# Minibinder substitutions against a Leptospira L,D-transpeptidase family protein

The target is an L,D-transpeptidase family protein from Leptospira, or possibly one domain of it.

Target sequence: MIPVSFGRSGLISQEQKREGDGFTPYGSFPIRRILGKENLSIRSLEYTKIQKNDHWSDVPTSKHYNQLIRKKEKGATPLWNSPNYQLFIVIEHNTNPSIPGNGSMIFIHPWEETKPTSGCVGVKLVDLQAILQHLDGSKNPFILIIPSDENN

The starting minibinder has 94 residues: MKEEYEEIPIEELSNKGRKVFEKIVKELVPEFVMSKEEDAKIKIYVIPLDEETLKRLRELEKKYKKELEEAGIVRVVFNEEDGSLRVVRKKRKR

Computed backbone of the complex, before any changes:
Amino acid sequence: MIPVSFGRSGLISQEQKREGDGFTPYGSFPIRRILGKENLSIRSLEYTKIQKNDHWSDVPTSKHYNQLIRKKEKGATPLWNSPNYQLFIVIEHNTNPSIPGNGSMIFIHPWEETKPTSGCVGVKLVDLQAILQHLDGSKNPFILIIPSDENN
Amino acid sequence: MKEEYEEIPIEELSNKGRKVFEKIVKELVPEFVMSKEEDAKIKIYVIPLDEETLKRLRELEKKYKKELEEAGIVRVVFNEEDGSLRVVRKKRKR
Repeated sequence: MIPVSFGRSGLISQEQKREGDGFTPYGSFPIRRILGKENLSIRSLEYTKIQKNDHWSDVPTSKHYNQLIRKKEKGATPLWNSPNYQLFIVIEHNTNPSIPGNGSMIFIHPWEETKPTSGCVGVKLVDLQAILQHLDGSKNPFILIIPSDENN
Repeated sequence: MKEEYEEIPIEELSNKGRKVFEKIVKELVPEFVMSKEEDAKIKIYVIPLDEETLKRLRELEKKYKKELEEAGIVRVVFNEEDGSLRVVRKKRKR
């Protein structure tokens, strides 16, 4: 079992998720894209090495909303200077196509704190690396995020 | 004669349906599982969609047949468009 942190607001359905609401979307998500600052190779999965000027657009009015951008965009989030983006898996919520305002930048990424995230899934870097060792894109892996019934 | 079945995403399961579905998923996942252990708990699973996994899924459906029937669930299916597991269940109206 790997301990994770999630959004400060709790869990929400993908249909109800909105930009900035603090929820982590639950459901089923294909694993298609891994990004990081170092050179890596992951079996049959797209890996993108992050560059110093890379941003991710979490700007709902951007034509690049919820996409990686190789340049600065007003309001978009820079990736290079945050340890959170040393290595991450894209949770494919509201991707291809993206609906403006329905949420962006939902990743599984390094998180060395015990506090909630703003919507991403936070894990220790060593645990994220262990997950990647078991991935094989030819097996069409997916992430299933579900609420636990343990006290409800 | 109308079909009384529907395919639904997992987020639309009843509490009983979600419990049996999670039991199946726990036994389906081979070596690693992500979960958080705290009051507002979530479970995260990374699951390969390959022939071996589907074979195990069908075996688990047999194992949990009674609980699935009690939850109105006929079958767990794979949706190829979004790469997700879904559930075929009986419609609630009588």

The site centres on the target strand from Phe142 to Pro147, which pairs with the binder's second strand through backbone hydrogen bonds. The target's N-terminal segment lies against a neighbouring binder loop. All structures and binding effects here are computed, not measured. Each candidate carries substitutions in the template, the best binder so far, and is compared with it.

## The paired strand and its surroundings

The first candidate has leucine in place of Ile47 and aspartate in place of Leu49, both of which rest on target Phe142. The pair is predicted to be neutral. Both positions keep their backbone hydrogen bonds, which may explain the tolerance, and added contacts with target Asn140 and Leu144 bring no evident benefit.

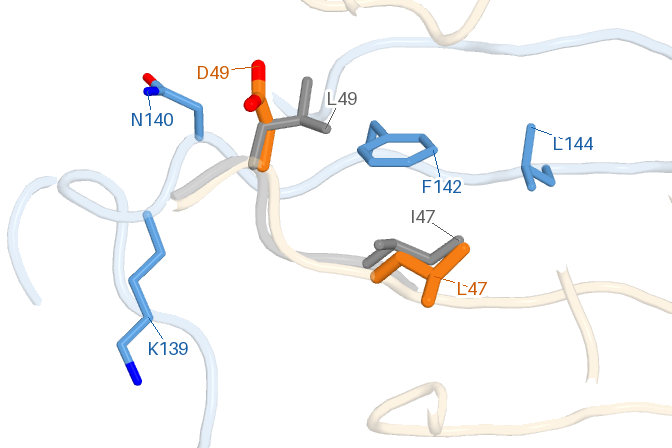
Leucine in place of Ile47 and aspartate in place of Leu49 near target Lys139, Asn140, Phe142 and Leu144, with old side chains gray, new ones orange and target residues blue. Throughout, dashed lines are the polar contacts of just the one model drawn; a bond that most other predictions lack is treated as absent in the text.

Leucine in place of Val25, which touches target Leu144, comes with asparagine in place of Asp82, which grazes target Pro30. Predicted affinity is about the same. Leu25 meets the same partner and Asn82 stays peripheral, so both changes appear conservative.

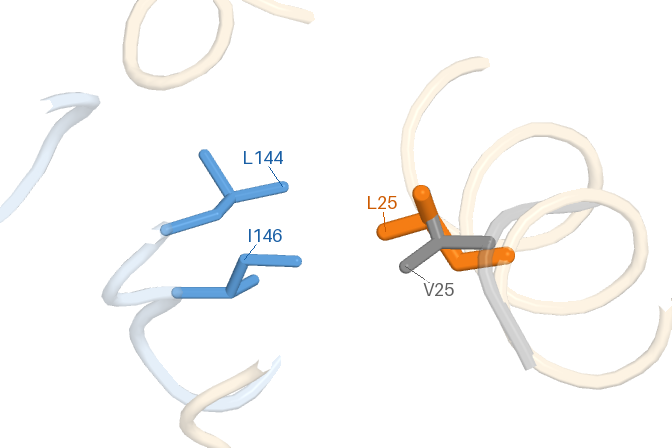
Leucine in place of Val25, beside target Leu144 and Ile146.

Histidine in place of Met34 alters a loop residue lying against target Ile2 and Ile131. The candidate ranks level with the template. His34 touches target Met1 instead, suggesting that methionine's particular contacts are dispensable.

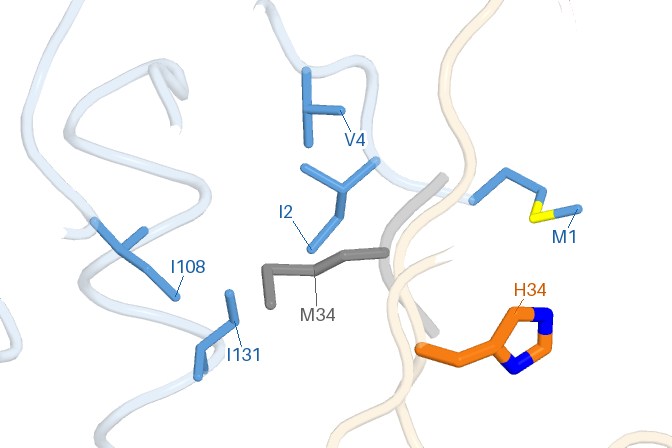
Histidine in place of Met34, with target Met1, Ile2 and Ile131.

Serine in place of Asp39 removes a charge that only brushes target Asn151. Predicted binding is essentially unchanged, probably because serine is equally marginal. The starting design remains the template.

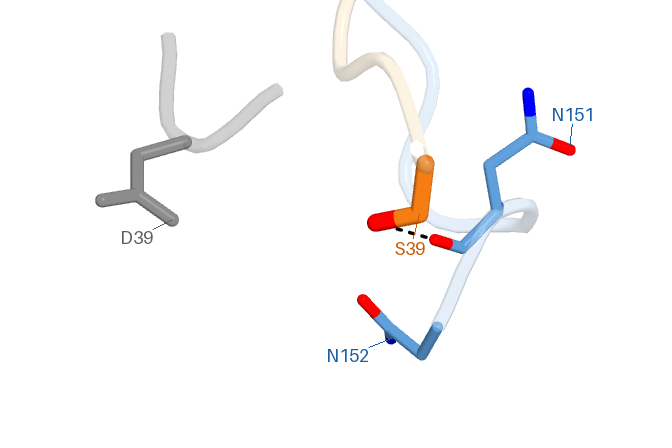
Serine in place of Asp39 near target Asn151 and Asn152, with the old binder overlaid on the new pose.

Glycine in place of Ile42 removes a strand side chain that contacts target Val4, Phe6 and Leu11. Predicted affinity is higher, and this candidate becomes the template. The Gly42 backbone hydrogen-bonds to target Ser148, while binder Arg18 and Phe21 gain contact with target Ile146. Losing the side chain may let the binder settle closer to this end of the target strand.

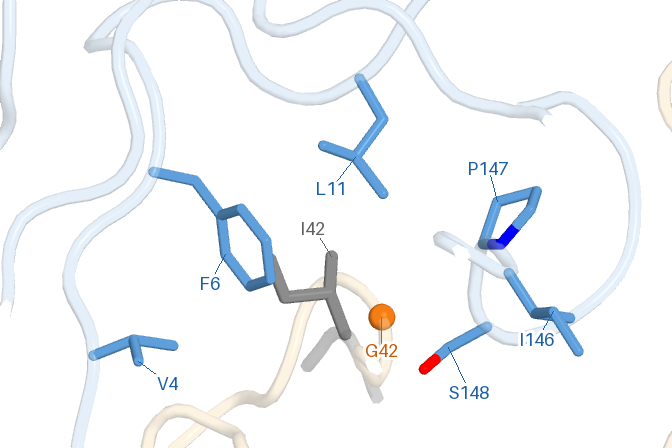
Glycine in place of Ile42, with target Val4, Phe6, Leu11 and Ser148.

Leucine in place of Phe21 changes a helix residue that covers target Leu144 and Ile146. The substitution is predicted to be neutral and is not kept. Leu21 has no stable contact with the target, but binder Ile10 regains contact with target Leu144, perhaps compensating.

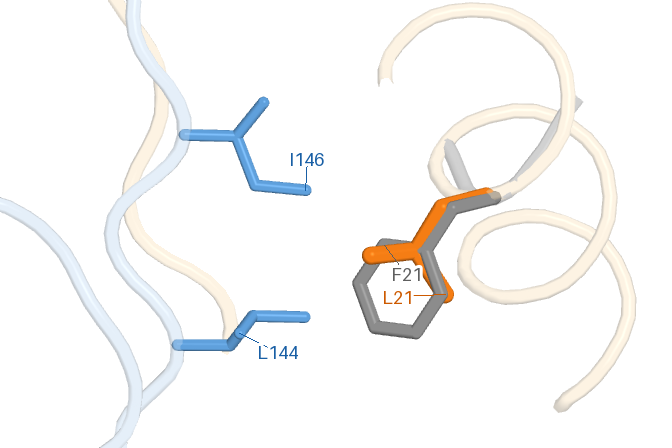
Leucine in place of Phe21, near target Leu144 and Ile146.

Tyrosine in place of Gly42 puts an aromatic ring where the backbone bonds to target Ser148. The modelled interaction gets weaker, so glycine stays. Tyr42 reaches target Phe6, Leu11 and Pro147, but its hydrogen bond disappears, and binder Arg18 and Phe21 leave target Ile146. Bulk here seems to gain local packing at the expense of the wider fit.

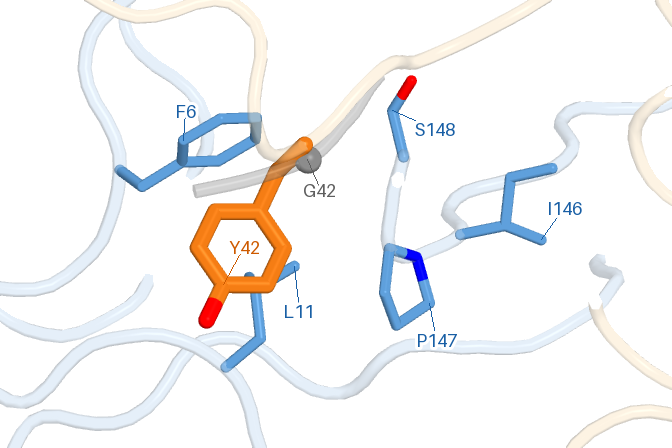
Tyrosine in place of Gly42, with target Phe6, Leu11, Pro147 and Ser148.

## The loops flanking the strand

The next candidate combines valine in place of Ile10, which touches target Gly27, with lysine in place of Leu49, which bonds to the backbone of target Lys139 and Asn140 and leans on Phe142. It ranks better, and both substitutions enter the template. Val10 contacts target Leu144, while Lys49 keeps the packing and the bond to target Lys139. Valine may fit better, or lysine may suit a partly exposed position, but their effects cannot be separated.

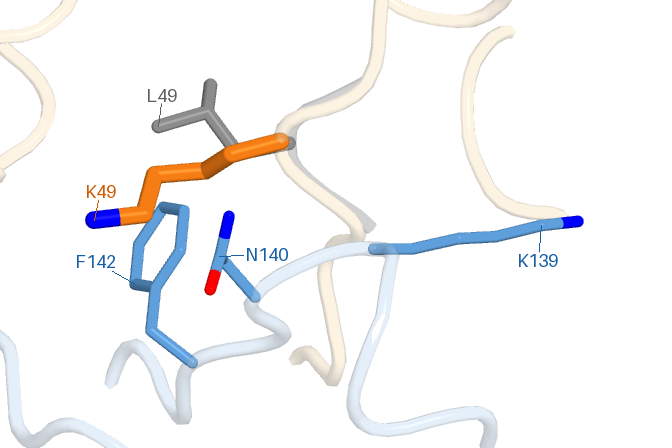
Lysine in place of Leu49, beside target Lys139, Asn140 and Phe142.

Proline in place of Val33, a neighbour of target Ile2, is paired with leucine in place of Lys49, which lies along target Lys139, Asn140 and Phe142. Predicted binding is weaker, and the template stands. Pro33 adds contact with target Ile131, Leu49 loses target Asn140, and binder Asn15 loses its bond to target Asp149. Proline's rigid backbone, the loss of lysine, or both could be responsible.

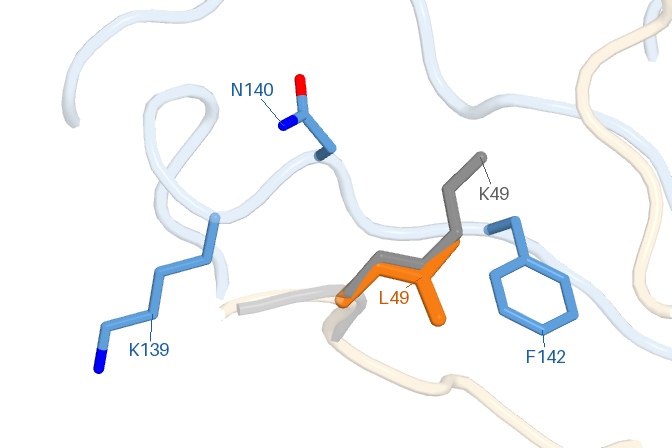
Leucine in place of Lys49, beside target Lys139, Asn140 and Phe142.

Lysine in place of Pro48 changes a loop residue resting on target Lys139. Predicted affinity is far lower, and proline is retained. Lys48 still touches that residue, but binder Glu11, Asn15 and Arg18 lose contacts at the other end of the target strand. Proline may hold the loop in a shape that aligns the binder, and the adjacent lysines may also repel.

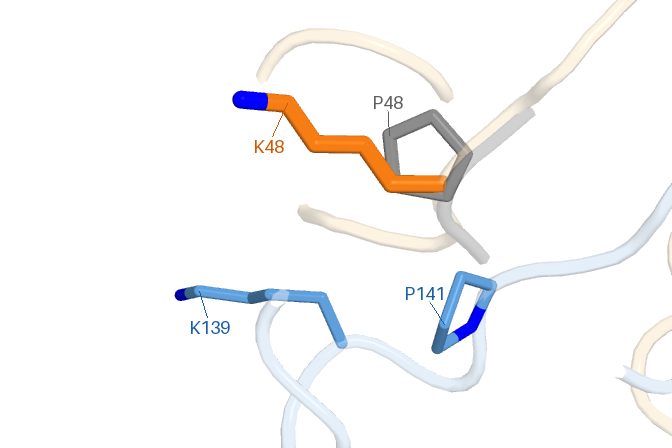
Lysine in place of Pro48, near target Lys139 and Pro141.

## The helix and its adjoining loops

Glutamate in place of Phe21 brings a charge to the position covering target Leu144 and Ile146. This is predicted to be strongly deleterious and is not kept. Glu21 hardly reaches target Leu144, and binder Val10 and Glu11 lose packing too. Since leucine is tolerated here, the likely cost is a carboxylate in hydrophobic surroundings rather than the missing ring.

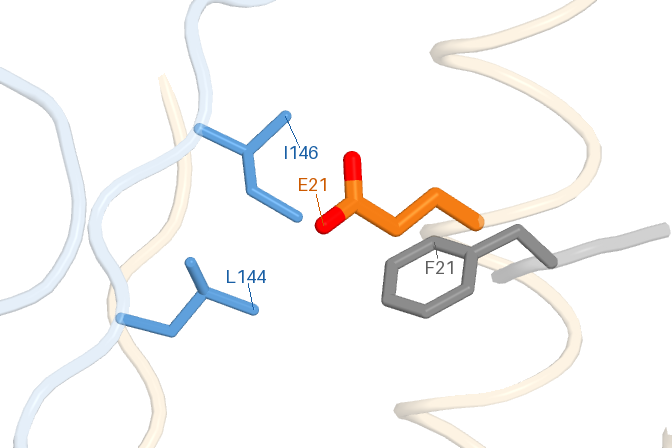
Glutamate in place of Phe21, near target Leu144 and Ile146.

Glycine in place of Asn15 alters a loop residue whose backbone bonds to target Asp149. The modelled interaction gets stronger, and Gly15 joins the template. The same bond persists, so the contacts do not explain the gain; glycine may adopt the loop's shape more easily.

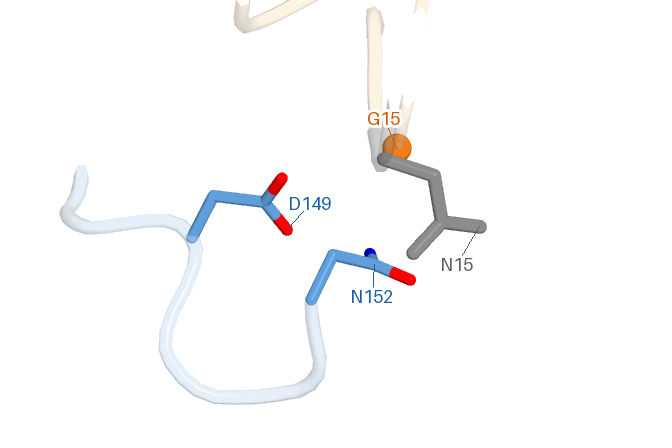
Glycine in place of Asn15, with target Asp149 and Asn152.

Asparagine in place of Phe32 removes a ring that meets target His134. The ranking hardly moves, and the template is unchanged. Asn32 makes no lasting target contact, suggesting that this packing contributes little.

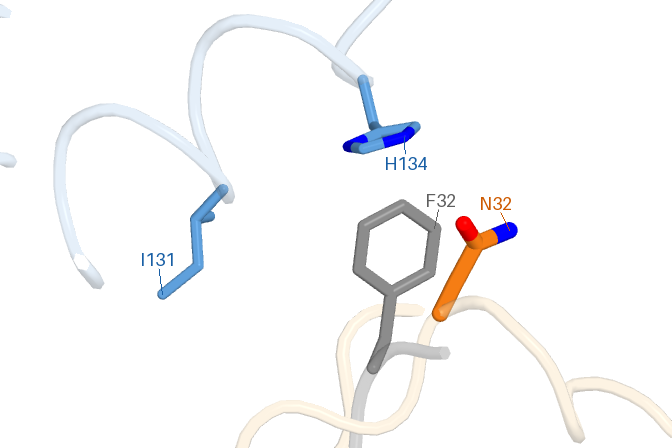
Asparagine in place of Phe32, near target Ile131 and His134.

## Positions facing the target's N-terminal segment

Isoleucine in place of Gly42 restores the starting residue where the backbone bonds to target Ser148. The candidate ranks worse and is set aside. Ile42 contacts target Phe6, Leu11 and Ile145, but that bond is lost, along with the packing of binder Arg18 and Phe21 against target Ile146. As with tyrosine, a large side chain appears to obstruct close approach.

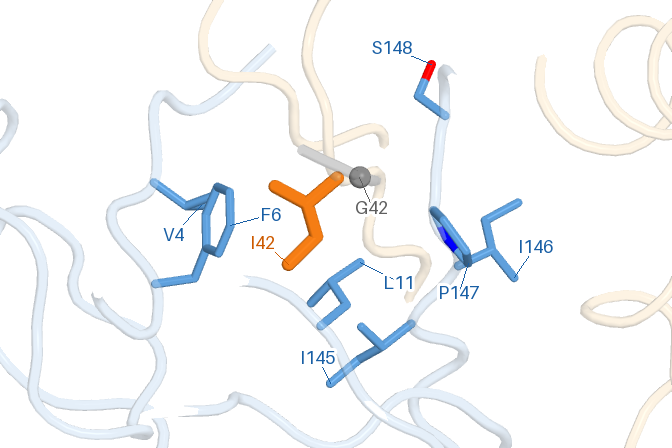
Isoleucine in place of Gly42, with target Phe6, Leu11, Ile145 and Ser148.

Arginine in place of Lys36, which touches target Val4, accompanies proline in place of Asp50, which forms a salt bridge with target Lys139. Predicted binding is much weaker, and neither is kept. Arg36 preserves its contact, whereas Pro50 moves onto target Asn140 and Phe142. Target Lys139 loses the salt bridge, its backbone bond to binder Lys49 and its contact with binder Pro48. This points to distortion of the loop by proline, although neither substitution is tested alone.

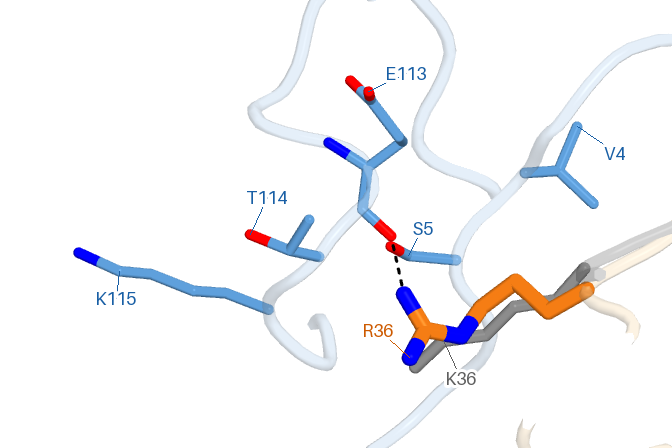
Arginine in place of Lys36, near target Val4, Ser5 and Glu113.

Glutamate in place of Ser14, which skims target Asp149, is combined with glycine in place of Lys36, which rests on target Val4. The pair is predicted to be neutral, leaving the template as it is. Both new residues make only glancing contact, suggesting that neither original side chain is essential.

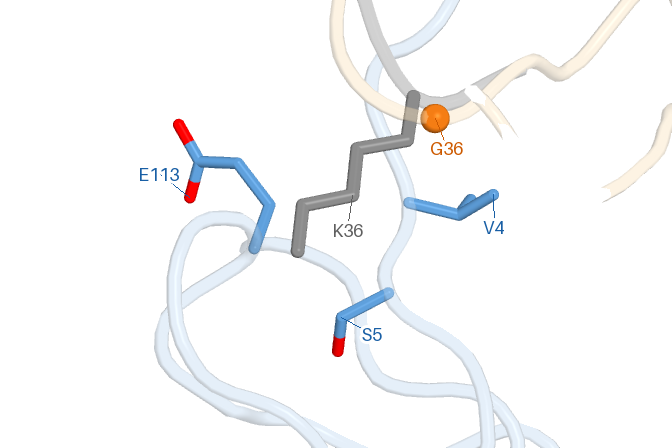
Glycine in place of Lys36, near target Val4, Ser5 and Glu113.

## The whole interface

The best design carries valine in place of Ile10, glycine in place of Asn15, glycine in place of Ile42 and lysine in place of Leu49. It ranks far better than the start, and its interface is predicted with confidence.

Final sequence: MKEEYEEIPVEELSGKGRKVFEKIVKELVPEFVMSKEEDAKGKIYVIPKDEETLKRLRELEKKYKKELEEAGIVRVVFNEEDGSLRVVRKKRKR

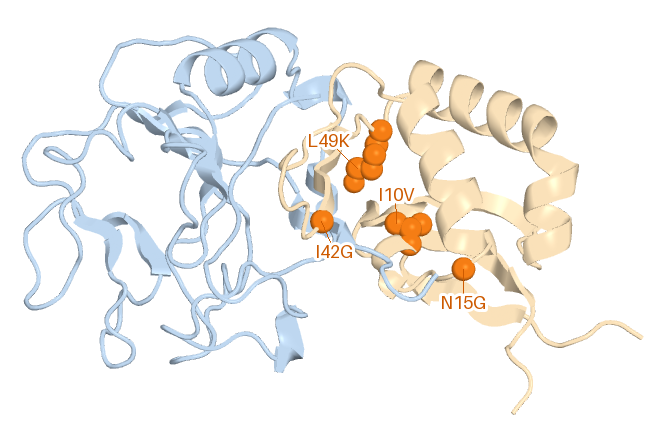
The final complex, with the target pale blue, the binder pale orange and side chains that differ from the start as orange spheres.

The predictions favor a binder whose residues 41 to 49 form backbone hydrogen bonds along the target from Ser148 to Lys139, with binder Ile44, Tyr45 and Ile47 supplying hydrophobic packing. They favor glycine at binder positions 42 and 15, proline at 48 and a hydrophobic residue at 21. Val10 and Lys49 are supported as a pair, and Asp50 appears worth keeping for its salt bridge. Binder residues 33 and 35 hold the target's N-terminal segment through their backbones, while side chains at 32, 34 and 39 tolerate the changes tried. The predictions argue against bulk at 42, glutamate at 21, lysine at 48 and, less certainly, proline at 33 or 50.